# A nanobody against a helical face of phasin

The nanobody covered a helical stretch near the N-terminus of phasin from a Pseudomonadota bacterium, a surface of aromatic and aliphatic side chains bordered by polar ones. All structures and binding effects here were computed, not measured.

Target: MVNNMDVQKLSQESLDRAMRWFGDWNKNWQAIANEISDYSKRSFEQSTKAFEKLLSAKSMEQAIEIQTDYARRACEDYLQEMTKLGNMYANFAKEVYKPLDTGN

Starting nanobody: QVQLQESGGGLVQPGGSLRLSCIASGRTSSIEVVGWFRQVPGKERTFVSGISWDLGNTYYVNSVKGRFTISRDRAKNTVYLQMNSLKPEDTAVYYCAALLDGEDYAYWGQGTQVTVSS

Predicted complex (target, then binder):
Amino acid sequence: MVNNMDVQKLSQESLDRAMRWFGDWNKNWQAIANEISDYSKRSFEQSTKAFEKLLSAKSMEQAIEIQTDYARRACEDYLQEMTKLGNMYANFAKEVYKPLDTGN
Amino acid sequence: QVQLQESGGGLVQPGGSLRLSCIASGRTSSIEVVGWFRQVPGKERTFVSGISWDLGNTYYVNSVKGRFTISRDRAKNTVYLQMNSLKPEDTAVYYCAALLDGEDYAYWGQGTQVTVSS
Repeated sequence: MVNNMDVQKLSQESLDRAMRWFGDWNKNWQAIANEISDYSKRSFEQSTKAFEKLLSAKSMEQAIEIQTDYARRACEDYLQEMTKLGNMYANFAKEVYKPLDTGN
Repeated sequence: QVQLQESGGGLVQPGGSLRLSCIASGRTSSIEVVGWFRQVPGKERTFVSGISWDLGNTYYVNSVKGRFTISRDRAKNTVYLQMNSLKPEDTAVYYCAALLDGEDYAYWGQGTQVTVSS
């Protein structure tokens, strides 16, 4: 009688663990989506600032300098973002391969 | 808390299709993920497929990949499981479950019977 109750409790815990695993899987996707959104916002703000500077440029030399500085920063930010996203995706892939039922 | 009601089960021939529905009511704005499980008589309830509420990301176990499609309609608080190319081994009671954000236990529906037989 007690052993049957213990089996029922373990089975329910396994179901809750499966749902919690899927919840954590979802949280990892949310983290990646949030990072992409944050990068997109930062990139848009940087391009807006560069555009405003271009509207105020008084020479072709000044305009070239503004565009060159923007391109350098944008390239550096892109490379840093690709590295960050790559690490997040790699960590997420490791978690996806963890067994759902290791405690059963 | 949230209440779940499954529907759409029935008897179908091998190779046939069914679409299950899971309608949620109550604190539906707190739903994090919804999953479908199935239980064959005499066996434990097992995970089949899941979908995240906000992003719509989906997950399928290998035995149903390519045959089952999970989706949700947030406006109707409903999750669907489109089951195609059904096989006799898909015969089970199908349950939907919801996990609310910040909670460690799932809410369960009553189940709907799917029978695949000649």

Numbering is sequential along each chain. Initially, the nanobody's framework and CDR3 covered target Leu15 to Met19, while CDR1 and CDR2 covered target Trp21 to Gln30. Each candidate was made from the baseline, the best design so far, and compared with it.

## Val33Ala, Asp54Ala and Thr58Val

This combination ranked worse, and no reliable complex emerged. In CDR1, Val33 had rested against target Phe22, Gly23 and Asn26, whereas CDR2's Asp54 and Thr58 only grazed the target. Shrinking the valine may have cost packing, but its effect was not isolated.

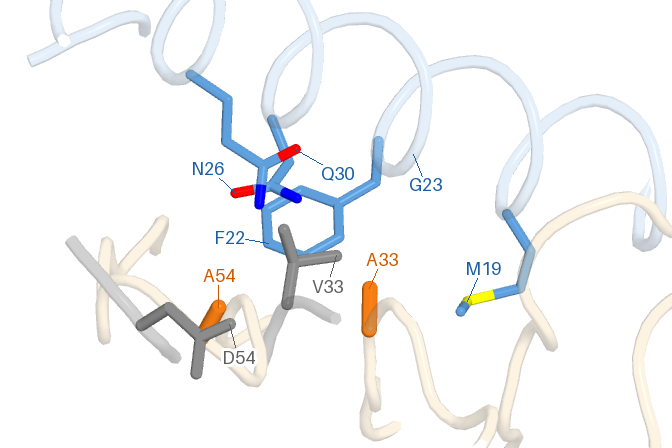
Val33Ala and Asp54Ala near target Phe22, Gly23, Asn26 and Gln30, with old side chains gray, new ones orange and target residues blue. Only one of the repeated predictions is pictured each time, with dashes for its possible hydrogen bonds; the text follows the consensus of the predictions, so the two can differ.

## Ala97Asn

Ala97Asn brought a predicted loss and left the binding mode uncertain. This CDR3 alanine had packed against target Met19, a greasy partner that probably suited a larger, polar amide poorly.

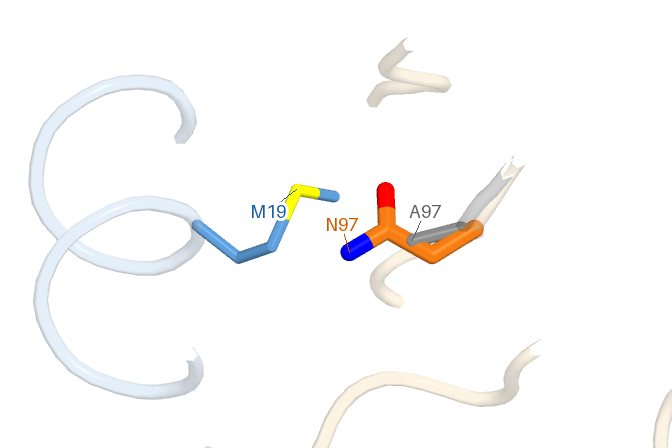
Ala97Asn beside target Met19, with the variant laid onto the earlier design's pose.

## Ile51Met

Ile51Met ranked worse, with no dependable placement on the target. The CDR2 isoleucine had only brushed target Phe22, so contacts did not explain the result.

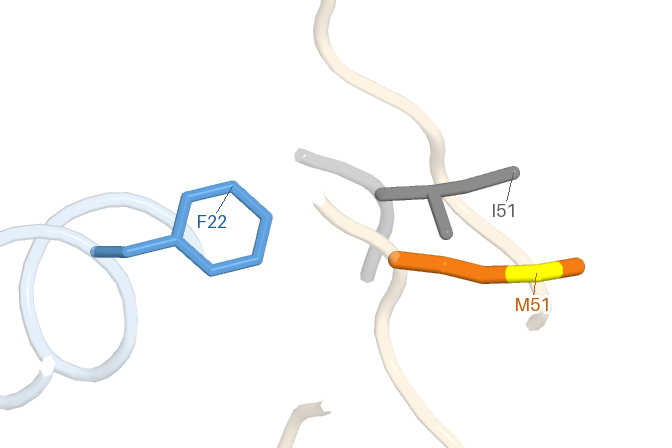
Ile51Met near target Phe22.

## Leu55Tyr

Leu55Tyr left the ranking essentially unchanged and was not kept. The CDR2 leucine had packed against target Trp29 and Gln30; tyrosine retained only Gln30. Binder Asn57 gained a hydrogen bond to target Asn26, possibly offsetting that loss.

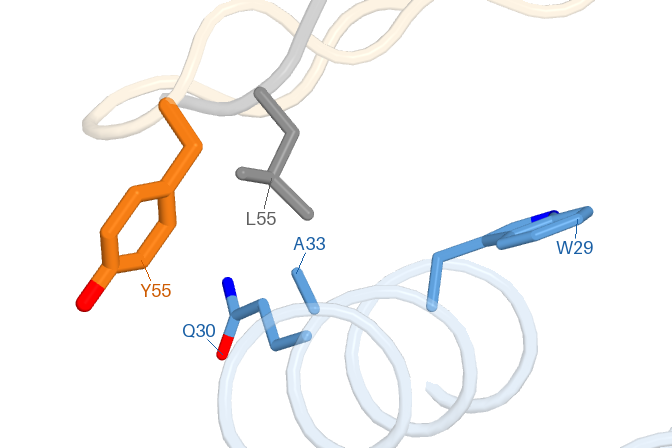
Leu55Tyr with target Trp29, Gln30 and Ala33.

## Asn57Phe, Tyr105Lys and Ala106Ser

Together these mutations gave a predicted gain and became the baseline. In CDR2, Phe57 kept asparagine's contacts with target Trp25 and Trp29 and added Gln30, placing an aromatic ring against the tryptophans. In CDR3, Ser106 preserved alanine's backbone hydrogen bond to target Asp16 and its packing on Met19, while adding a side-chain bond to Asp16. Position 105 only skimmed Asp16, before and after. The gain could not be assigned to any single mutation.

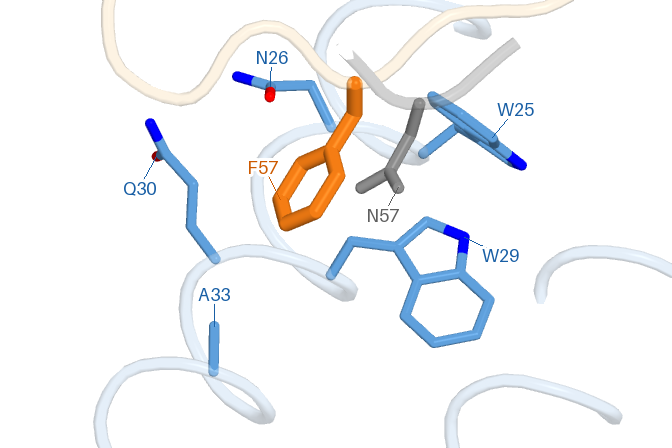
Asn57Phe with target Trp25, Asn26, Trp29, Gln30 and Ala33.

## Gly50Arg

The predicted effect of Gly50Arg was strongly negative, and no trustworthy complex was found. This CDR2 glycine had lightly touched target Phe22, where there was probably little room for a long, charged side chain.

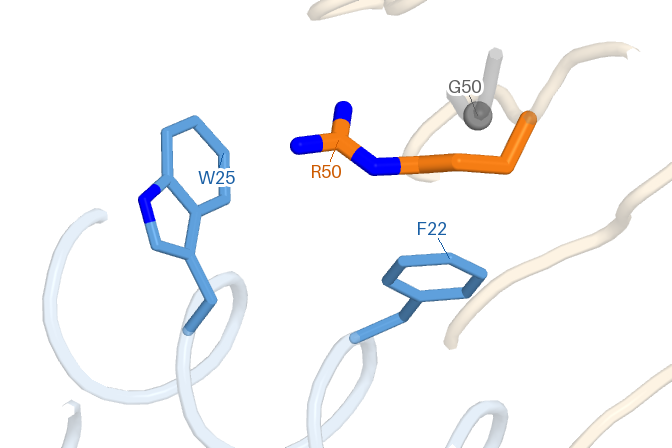
Gly50Arg near target Phe22 and Trp25.

## Phe57Ile

Phe57Ile was expected to be a weaker binder. Isoleucine still packed against target Trp25 and Trp29 but no longer against Gln30, suggesting that hydrophobicity alone could not replace the ring's reach.

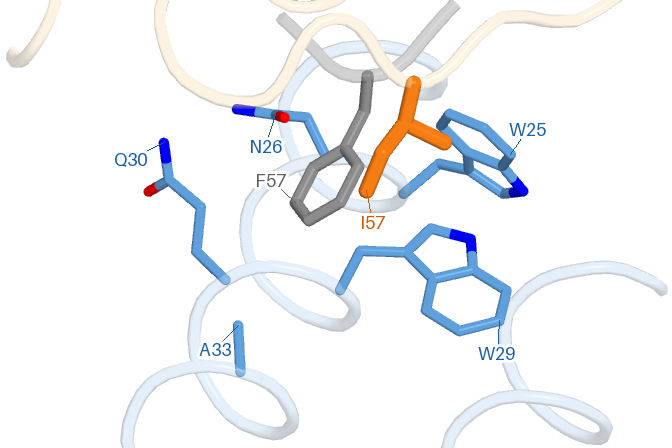
Phe57Ile with target Trp25, Asn26, Trp29, Gln30 and Ala33.

## Leu55Tyr with Phe57 present

On this baseline, Leu55Tyr ranked better and was carried forward. Leucine had by then packed only against target Gln30. Tyrosine kept that contact, reached Ala33 and hydrogen-bonded to Asn34. The contrast with its earlier neutral result suggested a dependence on context, plausibly on the neighboring binder Phe57.

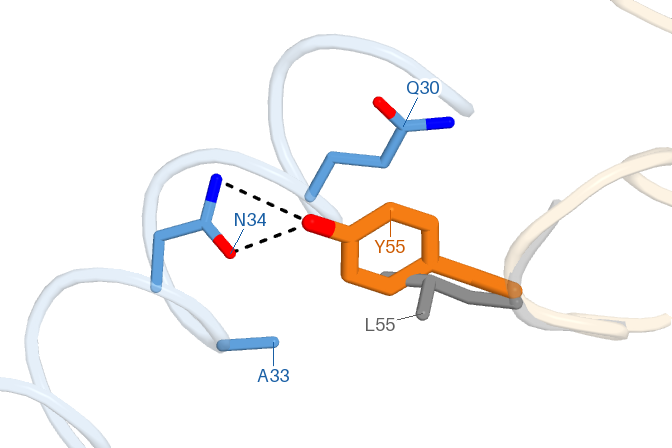
Leu55Tyr with target Gln30, Ala33 and Asn34.

## Phe57Leu

A predicted loss followed Phe57Leu. Packing against target Trp25, Trp29 and Gln30 gave way to glancing contact with Trp25, Asn26 and Trp29. Binder Tyr55 also lost its hold on target Ala33 and Asn34, consistent with the phenylalanine helping to position it.

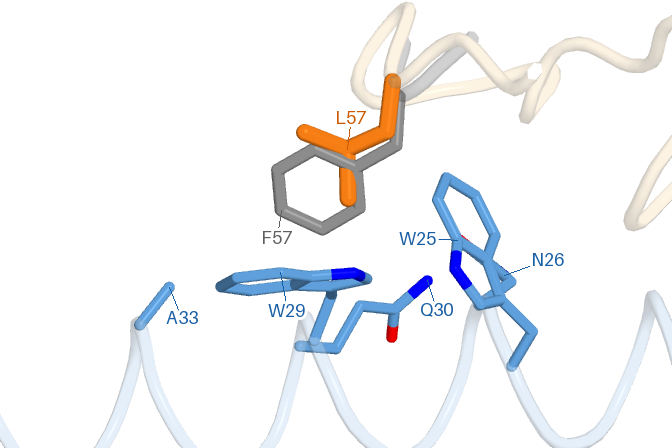
Phe57Leu with target Trp25, Asn26, Trp29, Gln30 and Ala33.

## Ser52Tyr

Ser52Tyr ranked far worse, and the model could not settle on a binding mode. The CDR2 serine had packed against target Asn26 and hydrogen-bonded to it. Tyrosine also carries a hydroxyl, but its ring was probably too bulky there.

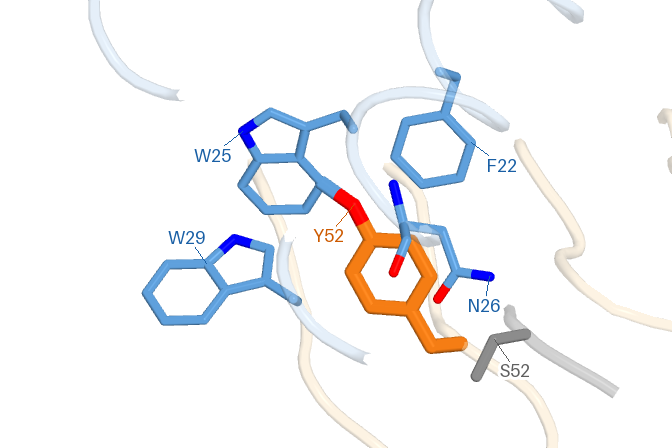
Ser52Tyr near target Phe22, Trp25, Asn26 and Trp29.

## Val33Gln, Thr58Ala and Asp101Arg

This candidate showed a large predicted loss. Gln33 hydrogen-bonded to the backbone of target Met19 and Gly23 and packed against Met19 and Phe22, but gave up valine's packing on Gly23 and Asn26. Position 58 remained marginal, and CDR3's Arg101 lost aspartate's faint contact with target Lys27.

Elsewhere, binder Glu32 and Leu99 lost their packing on target Lys27 and Met19, respectively, and binder Ser52 lost its bond to target Asn26. The new hydrogen bonds apparently did not compensate, though no mutation could be singled out.

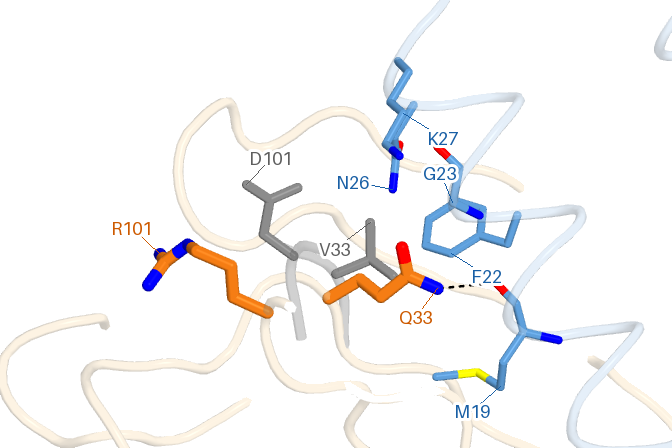
Val33Gln and Asp101Arg with target Met19, Phe22, Gly23, Asn26 and Lys27.

## Ser52Gly

Ser52Gly was expected to be a stronger binder and became the baseline. Glycine gave up the hydrogen bond and packing with target Asn26, only grazing it and Phe22. Contacts alone did not explain the gain; given the tyrosine result, space or backbone freedom may have mattered more than the bond.

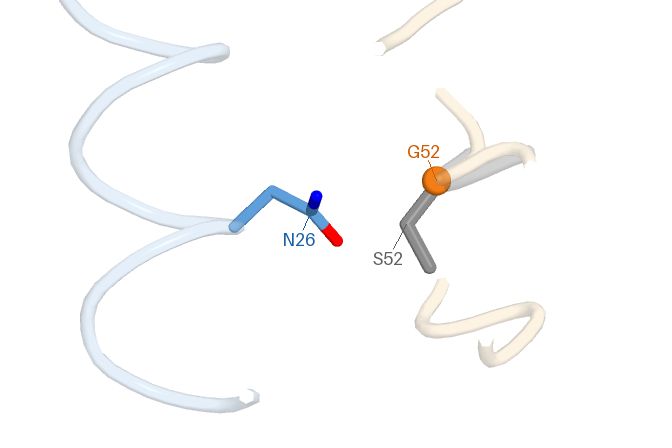
Ser52Gly beside target Asn26.

## Ser106Lys

The predicted effect of Ser106Lys was negative. Lysine packed against target Asp16 and Met19 but lost serine's backbone and side-chain hydrogen bonds to Asp16. It also brought a positive charge close to target Arg20, probably adding repulsion.

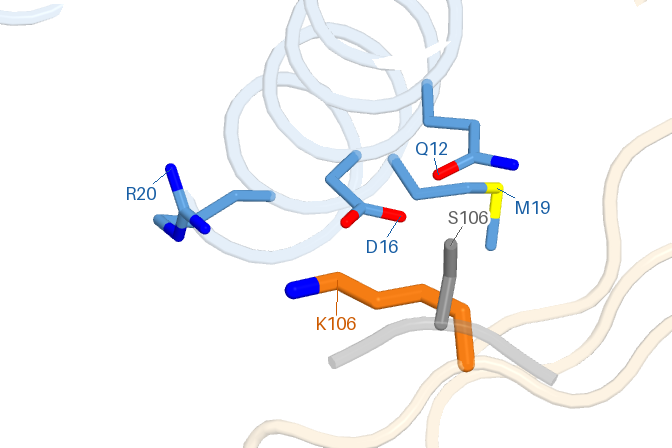
Ser106Lys with target Gln12, Asp16, Met19 and Arg20.

## Gly35Leu

Gly35Leu ranked worse. The CDR1 glycine had scarcely met target Met19, and leucine packed against both Met19 and Phe22. However, binder Phe47 lost its packing on target Phe22, and binder Ser106 its backbone bond to target Asp16, suggesting that the added bulk displaced existing contacts.

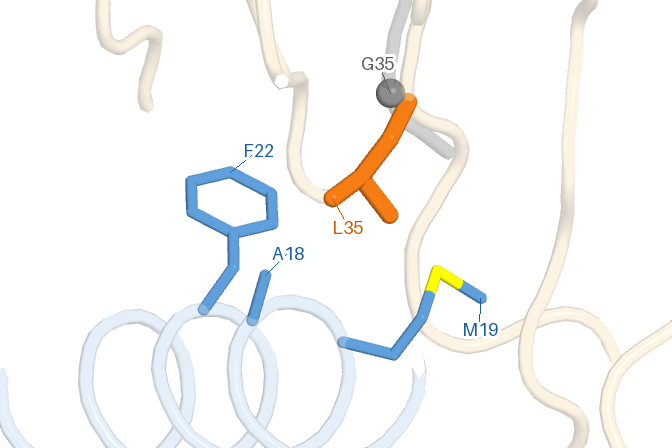
Gly35Leu with target Ala18, Met19 and Phe22.

## Asp101Gln

Asp101Gln had a roughly neutral predicted effect and was not adopted. Aspartate had only brushed target Lys27 and glutamine made no persistent contact, so this negative charge seemed to contribute little.

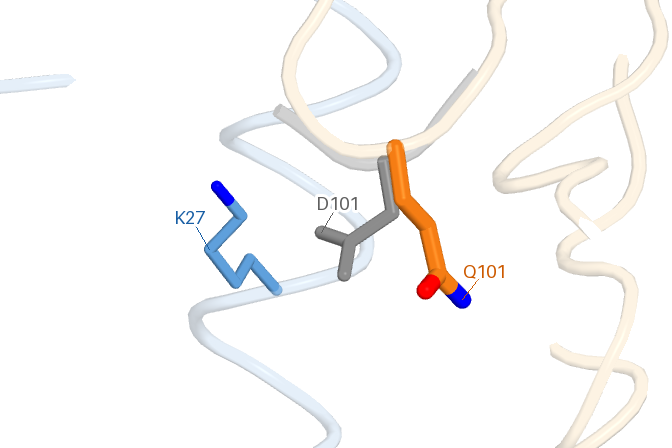
Asp101Gln near target Lys27.

## Val33Ala, Gly52Pro and Ser106Phe

These mutations produced a large predicted loss, with no credible complex. Alanine shortened the side chain against target Phe22, Gly23 and Asn26, proline constrained CDR2, and phenylalanine removed the hydroxyl bonded to target Asp16. Any of them could have contributed.

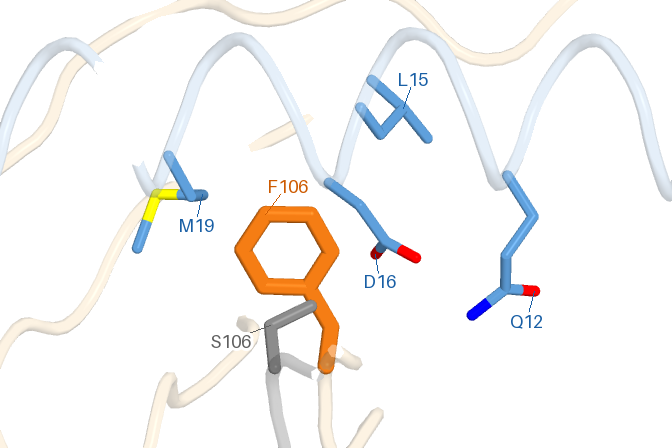
Ser106Phe near target Gln12, Leu15, Asp16 and Met19.

## The final design

The best design carried Ser52Gly, Leu55Tyr, Asn57Phe, Tyr105Lys and Ala106Ser. It ranked far better than the start, and its interface was predicted with moderate confidence.

Final nanobody: QVQLQESGGGLVQPGGSLRLSCIASGRTSSIEVVGWFRQVPGKERTFVSGIGWDYGFTYYVNSVKGRFTISRDRAKNTVYLQMNSLKPEDTAVYYCAALLDGEDKSYWGQGTQVTVSS

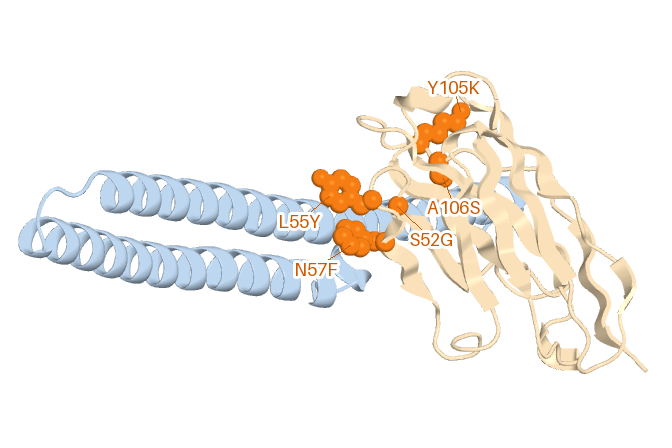
The final complex, with the target pale blue, the binder pale orange and side chains that differ from the start as orange spheres.

## What this target wants

The predictions favored hydrophobic cover along the helix. Binder Phe37, Arg45 and Trp108 covered target Leu15; binder Phe37, Ala97 and Leu99 met target Met19; and binder Val33, Phe47 and Tyr59 met target Phe22. Beside target Trp25 and Trp29, binder position 57 did better with phenylalanine than with isoleucine or leucine. With that ring present, binder Tyr55 extended the interface to target Asn34.

Polar contacts lined this core. Small binder Ser106 hydrogen-bonded to target Asp16, while binder Glu32 and Asp104 formed salt bridges with target Lys27 and Arg20, although those acidic residues were never varied.

The predictions favored keeping glycine at binder positions 35, 50 and 52, isoleucine at 51 and, on evidence from combined mutations only, valine at 33. They argued against bulk at those glycines, a polar amide at 97 and lysine at 106, near target Arg20.